The target is a predicted dithiol-disulfide isomerase of the DsbA family from Granulicatella, and the sequence shown may be one domain of it.

Target sequence: MCDILQFPQENCLSSDRIFDLYLFVNPISENCYRCEKEVLEFIDQIPNKVHYHFITFHNFKTVTHFMKKYHLDYKNCELRNEIYRSIYDASLSYKAACLQGKRLGNQFLITLQRYLHVEKVPYSQELIDSLIDEIGLDREMFLEDKESDLVRLDYEKDQKIALEMNIQHNPSLVVFDTSNQHFGMLIDNCISATKLHTVCMEQSEIEETCCSSKQTPCTNANNCCSAIPMTVNHPMN

Starting binder, a minibinder of 71 residues: MTREEFEKLLNENKGNQEKILEKLREENQVLEFIDFLLQSDKFDDEDDDDEDEIIEYIYDEYVISNLIKKR

Predicted starting complex, target first:
Amino acid sequence: MCDILQFPQENCLSSDRIFDLYLFVNPISENCYRCEKEVLEFIDQIPNKVHYHFITFHNFKTVTHFMKKYHLDYKNCELRNEIYRSIYDASLSYKAACLQGKRLGNQFLITLQRYLHVEKVPYSQELIDSLIDEIGLDREMFLEDKESDLVRLDYEKDQKIALEMNIQHNPSLVVFDTSNQHFGMLIDNCISATKLHTVCMEQSEIEETCCSSKQTPCTNANNCCSAIPMTVNHPMN
Amino acid sequence: MTREEFEKLLNENKGNQEKILEKLREENQVLEFIDFLLQSDKFDDEDDDDEDEIIEYIYDEYVISNLIKKR
């Protein structure tokens, strides 16, 4: 047995590790907006190369949860249908924006969500139209791509990725490390840049050690966070 | 269709969500059935997932084919 190979310090010193992040989002959700910003902040804070993906994902169950969170009548089918259509339209719009560059796509998404949740502007086609101009997207390309089979199939691929990874909620974050290509770590609660630092850079601090301290943040019910190992194939190209 | 007819459809086709949806499409009653399930006391009941599974399947299949706008 080689004790030197067991020392955690070697992992902490390597900036050669490459991370692959999958954040599953509802593009019109405030909690997903916050999580997207936390992920981008983490990426800016570390020297490592990070590949990241915002995967649009929603279904009946996630929409029910969204409606409950916002104190909406989740038994109202017409309201549910309107919300479902808005999420779908926002997802296609994000995909169309991404075809003009990942930076422009992410800027579109973050700006949309800022208008929805900070400026309190209701979702509408007029809002989407104004964002095209504000972000500086090519309008004709955006409108054509949004209606294309390419964007629709890309959206459908997102749903397939979520299914294959057994994602139940949004936001959910899956972290892959180059040393752990066979499975990722799922974070589906308390997604933050601080949590990402712990998961990506940690030596395996046992959760029991953290929770046995009387002064730990883990004693707050609203701050209960965990990383759960996940057996998944790395998503396909 | 009446409430009793919806309950009969559920009882006669246990475990066959595709057949339930097929019948509802033939009768043009998909939205009415979704509303019937949404109003059920068992909807969103932590202890009873059977009706939740049916409504999830039917809604997700119906929305893909009927609610998402073709552009």

The structures and the direction of every binding change here come from computation, and no measurement has confirmed them.

Does D35->S + D44->E + V63->M, made in the starting binder, weaken or strengthen binding to the target? Strengthens, by prediction, and the triple mutant becomes the parent. D35 lies in the binder's helix 3 and has only a marginal contact with the target's K75; S35 has an equally marginal one with C77. D44, in the loop after that helix, pairs with the target's K68 and rests on Y74, while E44 is modelled with little more than a brush against K75. V63, in helix 4, touches Y84, and M63 reaches both N81 and Y84. Methionine's longer greasy side chain probably helps cover that surface, but the three mutations arrive together, so none can claim the gain.

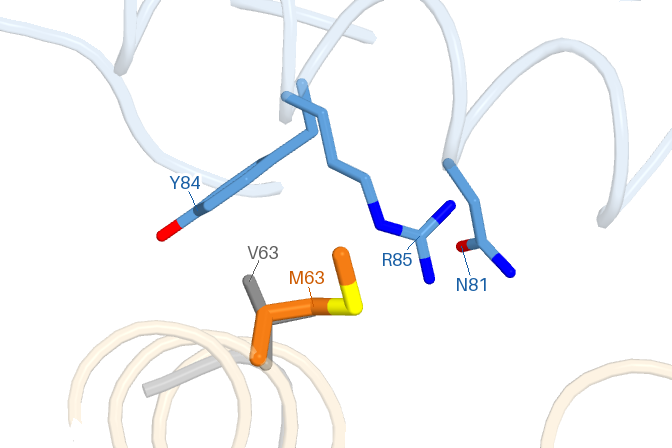
Close-up of V63->M near the target's N81, Y84 and R85, with the old side chain gray, the new one orange and the target's residues blue. These views use one predicted model apiece and draw its polar contacts as dashes; some don't hold up in repeat predictions, and the text doesn't count them.

Determine whether binding rises after E46->D + E56->V. No, it falls in the prediction, and the parent stays as it was. E46 sits in the loop, at the edge of the target's K68; the shorter D46 has no lasting contact there. E56, in helix 4, lies against the target's F60, and V56 covers F60 and K61. So position 56 gains a neighbor and the design still does worse. One likely reason is that valine gives up a negative charge beside a lysine, though the round can't separate the two mutations.

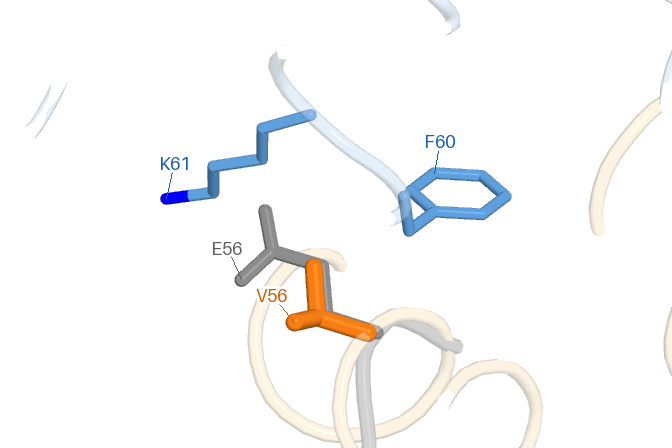
Close-up of E56->V, with the target's F60 and K61 drawn.

Choose one label for Q39->H: beneficial, detrimental, or neutral. Neutral, as predicted, so the parent is kept. Q39 is in helix 3, where its side chain hydrogen-bonds to the backbone of the target's K75. H39 loses that bond but lies against K75 instead, and the neighboring L38 loses its contact with C77. Perhaps the new packing roughly pays for the lost hydrogen bond.

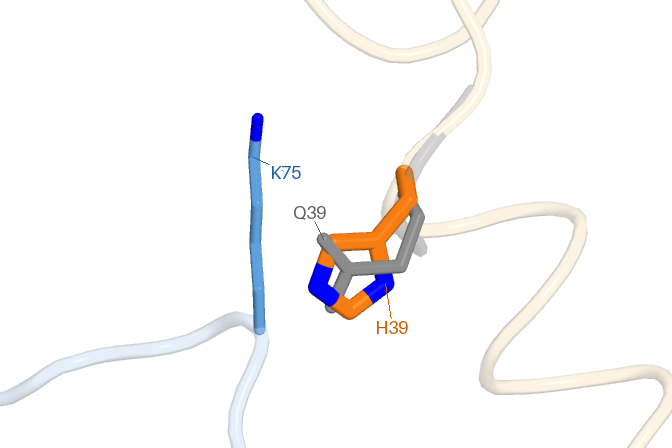
Close-up of Q39->H beside the target's K75.

Up, down, or flat: binding after D60->L + L67->F? Down, the model expects, and neither mutation is kept. In the parent, helix 4's D60 touches the target's N59 and F60 and hydrogen-bonds to the backbone of F60. L60 keeps only a faint contact with Y84. Further along the helix, L67 covers Y84 and Y88, whereas F67 lies on R85. The whole binder also shifts: L31, I34 and F43 pick up contacts, while L38, Q39 and M63 lose some. Leucine can't replace aspartate's polar side-chain bond, which is a plausible part of the loss, but the shift and the second mutation blur the picture.

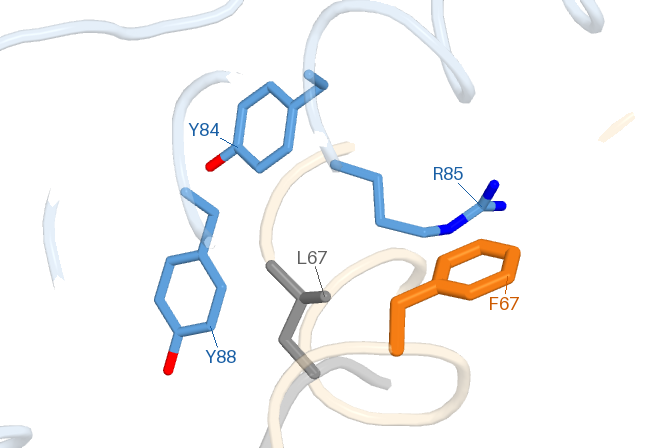
Close-up of L67->F, with the target's Y84, R85 and Y88 drawn.

What happens to affinity for the target when L38->F + I55->V is introduced into the binder? Affinity falls, and by a wide margin in the prediction; the parent is unchanged. L38, in helix 3, covers the target's F60, K75 and C77. F38 covers the same three, and its backbone gains a hydrogen bond to K75. I55, in helix 4, sits on F60, as does V55. Around them, I34 leaves C77, F43 leaves Y74 and Q39 loses its hydrogen bond, though D45 gains a salt bridge with K68. The bulkier phenylalanine may crowd its neighbors, but the contacts alone don't account for so large a drop.

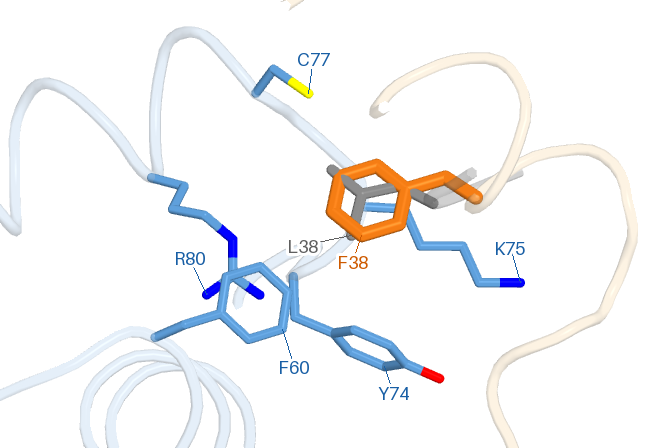
Close-up of L38->F, with the target's F60, Y74, K75, C77 and R80 drawn.

Should I64->M + N66->K be avoided? No, it boosts predicted binding, and the double mutant is the new parent. I64, in helix 4, only grazes the target's Y84 and Y155. M64 settles against Y84, Y88 and Y155, a cluster of aromatic rings that a long, flexible, greasy side chain probably suits. N66 has no lasting contact with the target, and neither does K66. Elsewhere, D60 gains a hydrogen bond to Y84, and the binder's last residue, R71, reaches the backbone of S148 and the side of R152. The contacts point toward M64, but the round doesn't test it alone.

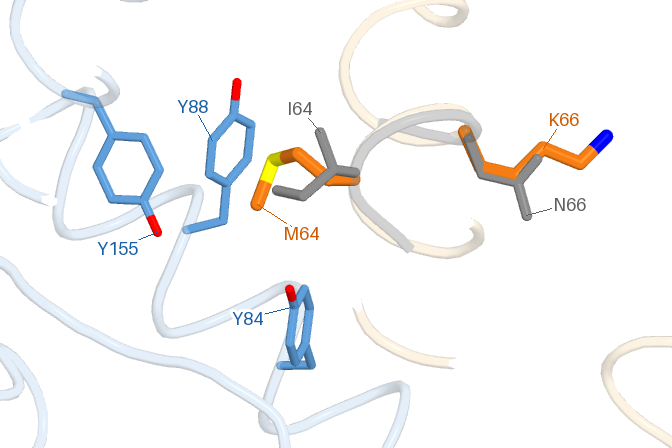
Close-up of I64->M and N66->K, with the target's Y84, Y88 and Y155 drawn.

Does Q39->H, now made in this newer parent, weaken or strengthen binding to the target? Neither; the prediction holds steady, and Q39 stays. The exchange is the same as before: the side chain's hydrogen bond to the backbone of the target's K75 gives way to packing against K75, and L38 again loses C77. The improved contacts farther along helix 4 don't alter how this position behaves.

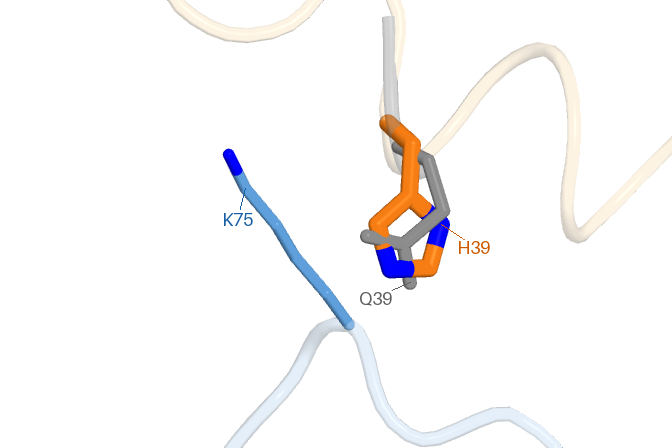
Close-up of Q39->H in the newer parent, with the target's K75 drawn.

Determine whether binding rises after D48->F + E56->D + M64->L. No, it falls, and steeply in the prediction, so the parent stands. D48, in the loop, has no steady partner on the target, and F48 only skims K68. D56 touches the target's F60 and K61, where E56 touches F60 alone. L64 keeps all three tyrosines that M64 holds. The visible losses are at R71, which lets go of S148 and R152. Exposing a large greasy ring at position 48 may be costly, but these contacts don't explain the size of the fall.

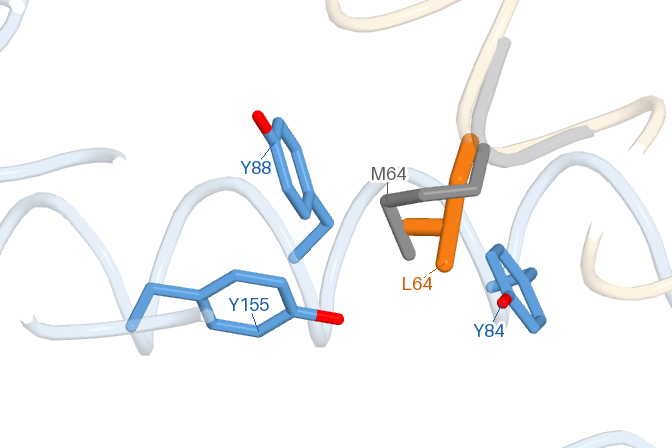
Close-up of M64->L, with the target's Y84, Y88 and Y155 drawn.

Choose one label for L38->I + L67->E: beneficial, detrimental, or neutral. Detrimental, according to the prediction, and the parent carries on. I38 still covers the target's F60 and K75 but trades C77 for R80. E67 gains a salt bridge with R85 and keeps Y88, yet gives up the contact with Y84 that L67 has. D60 also loses its hydrogen bond to Y84, and M64 its packing there. A charged side chain is probably a poor substitute for a greasy one against tyrosine rings, even with an arginine nearby to pair with.

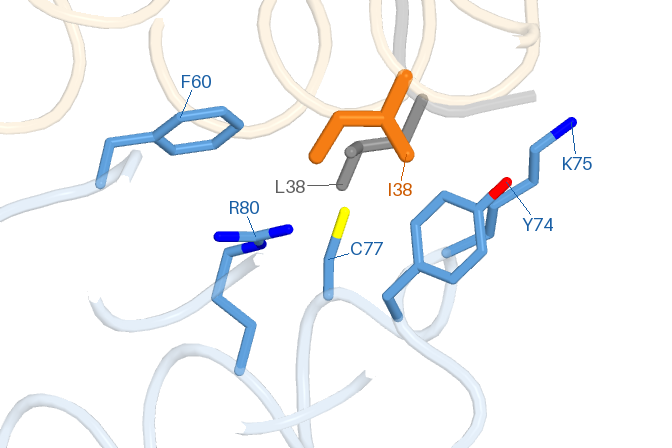
Close-up of L38->I, with the target's F60, Y74, K75, C77 and R80 drawn.

Up, down, or flat: binding after K70->E? Up, in the prediction, and E70 joins the parent. K70 is near the end of helix 4 and makes no steady contact with the target. E70 forms a salt bridge with the target's R85. K66 now comes close to that same arginine, a mild clash of like charges, but the balance still favors the change. Because this mutation is made alone, the predicted gain belongs to it, and the simplest reading is that a negative charge suits a spot facing R85.

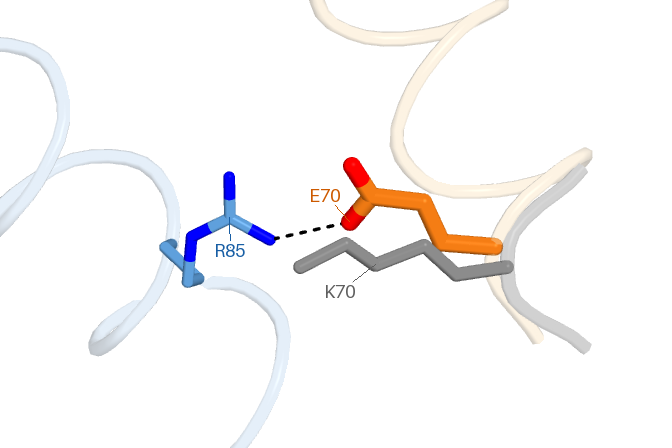
Close-up of K70->E beside the target's R85.

What happens to affinity for the target when E32->G + I34->V + I68->R is introduced into the binder? Affinity falls, by prediction, and the parent is retained. E32, in helix 3, touches nothing on the target, and neither does G32, though glycine tends to loosen a helix. I34 packs against C77, while the smaller V34 only grazes C77 and F60. In helix 4, I68 lies on R152; R68 stays there and adds a salt bridge with E156, but it also sets one arginine near another. That repulsion may offset the new pairing, although any of the three could be responsible.

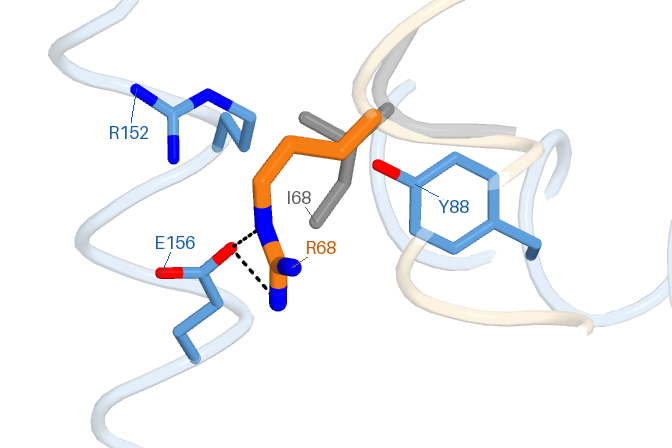
Close-up of I68->R, with the target's Y88, R152 and E156 drawn.

Should Q39->H be avoided in the parent that carries E70? Not necessarily; it's neutral in the prediction, and the parent remains the same. Once more H39 packs on the target's K75 in place of the hydrogen bond to its backbone, and L38 loses C77. Across three parents, glutamine and histidine come out as interchangeable here.

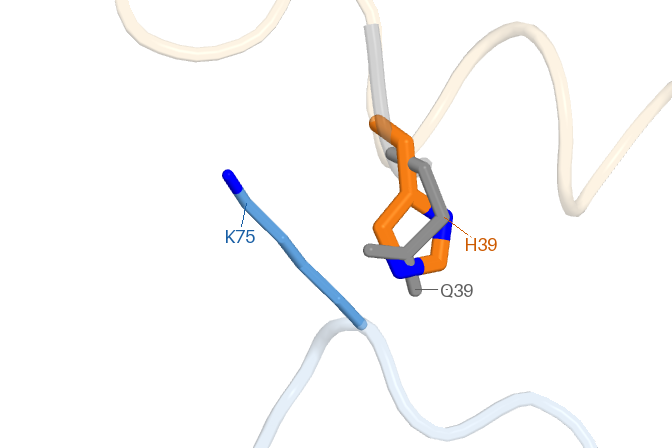
Close-up of Q39->H in the parent with E70, with the target's K75 drawn.

Does N16->D + K23->I + I54->V weaken or strengthen binding to the target? Neither; it's predicted to stay steady, and the parent is kept. N16 is in a loop, K23 in helix 2 and I54 at the start of helix 4. None has a steady contact with the target, before or after, which fits the flat result.

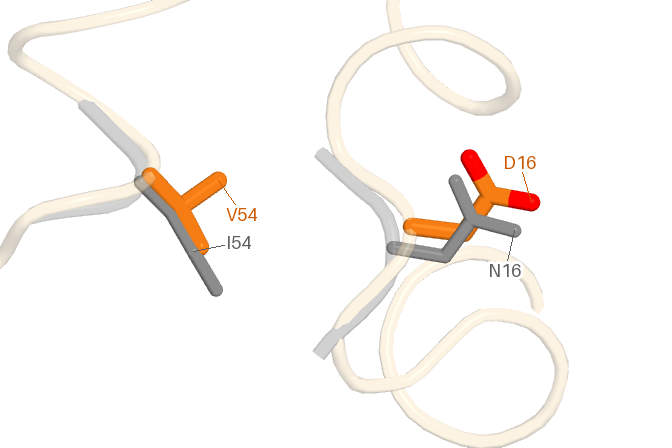
Close-up of N16->D and I54->V, with no target residue near enough to be drawn.

Determine whether binding rises after F43->H + D60->L. No, it falls in the prediction, and both mutations are dropped. F43, in the loop, packs on the target's F60 and Y74; H43 has no steady contact. D60 holds N59 and F60, with hydrogen bonds to the backbone of F60 and to Y84, and L60 keeps only a faint touch on Y84. E56 partly steps in, with a hydrogen bond of its own to the backbone of F60, but L38, Q39 and M64 each lose a contact. Losing both a greasy ring and a polar anchor plausibly costs more than E56 recovers.

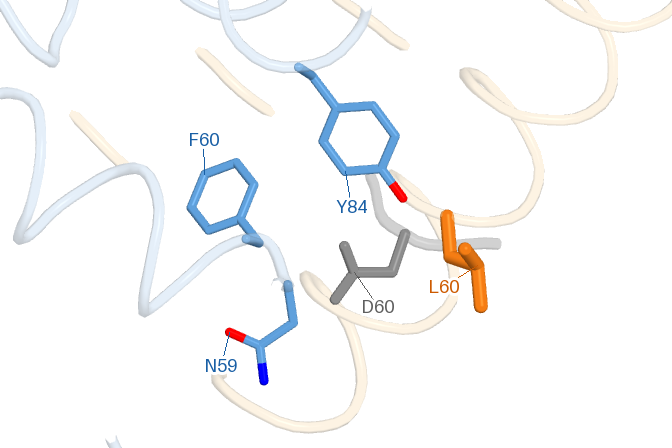
Close-up of D60->L, with the target's N59, F60 and Y84 drawn.

Choose one label for L38->I + E56->Y + M63->Q: beneficial, detrimental, or neutral. Detrimental, and strongly so in the prediction; the parent is untouched. I38 keeps the target's F60 and K75 but loses C77, and I34 loses C77 too. Y56 packs on F60 and K61. Q63 swaps its packing on N81 for a hydrogen bond and stays on Y84. Less greasy cover around C77 may contribute, but the round can't say which mutation does the most harm.

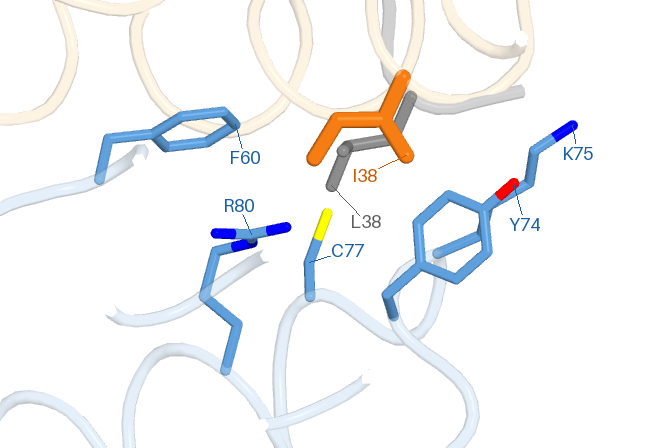
Close-up of L38->I, with the target's F60, Y74, K75, C77 and R80 drawn.

Up, down, or flat: binding after L38->Q? Down, the prediction says, and L38 stays. Q38 still packs on the target's F60 and K75, and it gains two hydrogen bonds, one from its side chain to the backbone of Y74 and one from its own backbone to K75. Against that, C77 is uncovered by both Q38 and I34, Q39 loses its hydrogen bond, and F43 leaves F60. With no other mutation present, the drop belongs to this one, and it suggests that a greasy side chain matters more here than extra polar bonds.

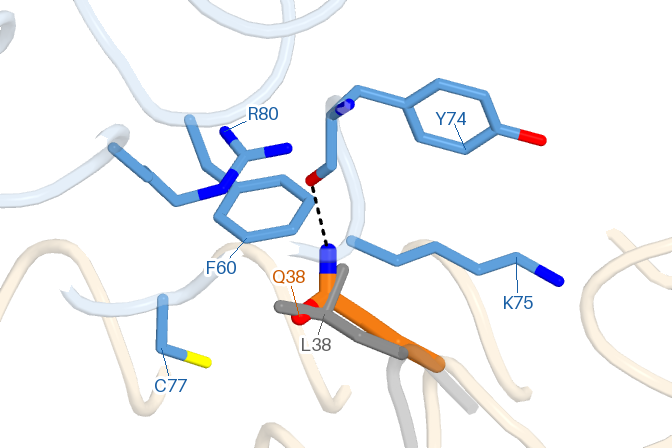
Close-up of L38->Q, with the target's F60, Y74, K75, C77 and R80 drawn.

The best design is therefore the parent that carries S35, E44, M63, M64, K66 and E70, and it is predicted to bind far better than the starting binder.

Final binder: MTREEFEKLLNENKGNQEKILEKLREENQVLEFISFLLQSDKFEDEDDDDEDEIIEYIYDEYMMSKLIKER

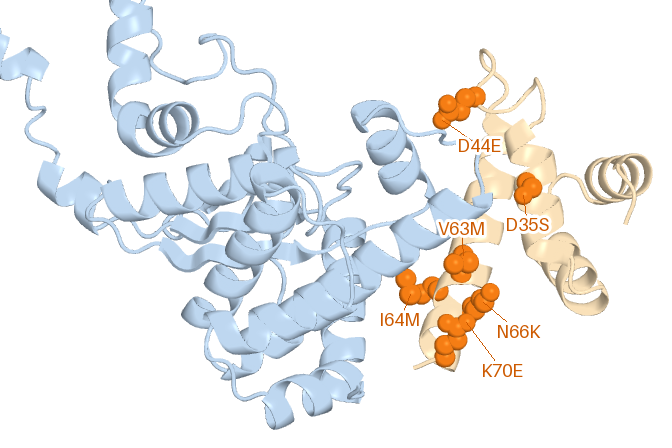
The whole final complex, with the target pale blue, the binder pale orange and the side chains that differ from the start shown as orange spheres.

What does this target want from a binder? The predictions favor a greasy patch in helix 3 and the loop after it, with L38 over F60, K75 and C77, I34 on C77, and F43 on F60 and Y74. L38 is the best supported: glutamine alone lowers predicted binding, and phenylalanine and isoleucine appear only in rounds that do worse. In helix 4, D60 is best left as aspartate, since leucine loses its polar contacts in both rounds that try it. Long greasy side chains at 63, 64 and 67 suit the surface around Y84 and Y88, though those positions are never tested alone. Acidic residues suit the target's basic spots: E70 facing R85 is the clearest case, and E44 pairs with K68 in the final model. E56 is worth keeping, with some doubt, because valine, aspartate and tyrosine all come in losing combinations. Position 39 accepts glutamine or histidine. The things to avoid are polar swaps at 38, a greasy swap at 60 and, more tentatively, a positive charge at 68 near R152.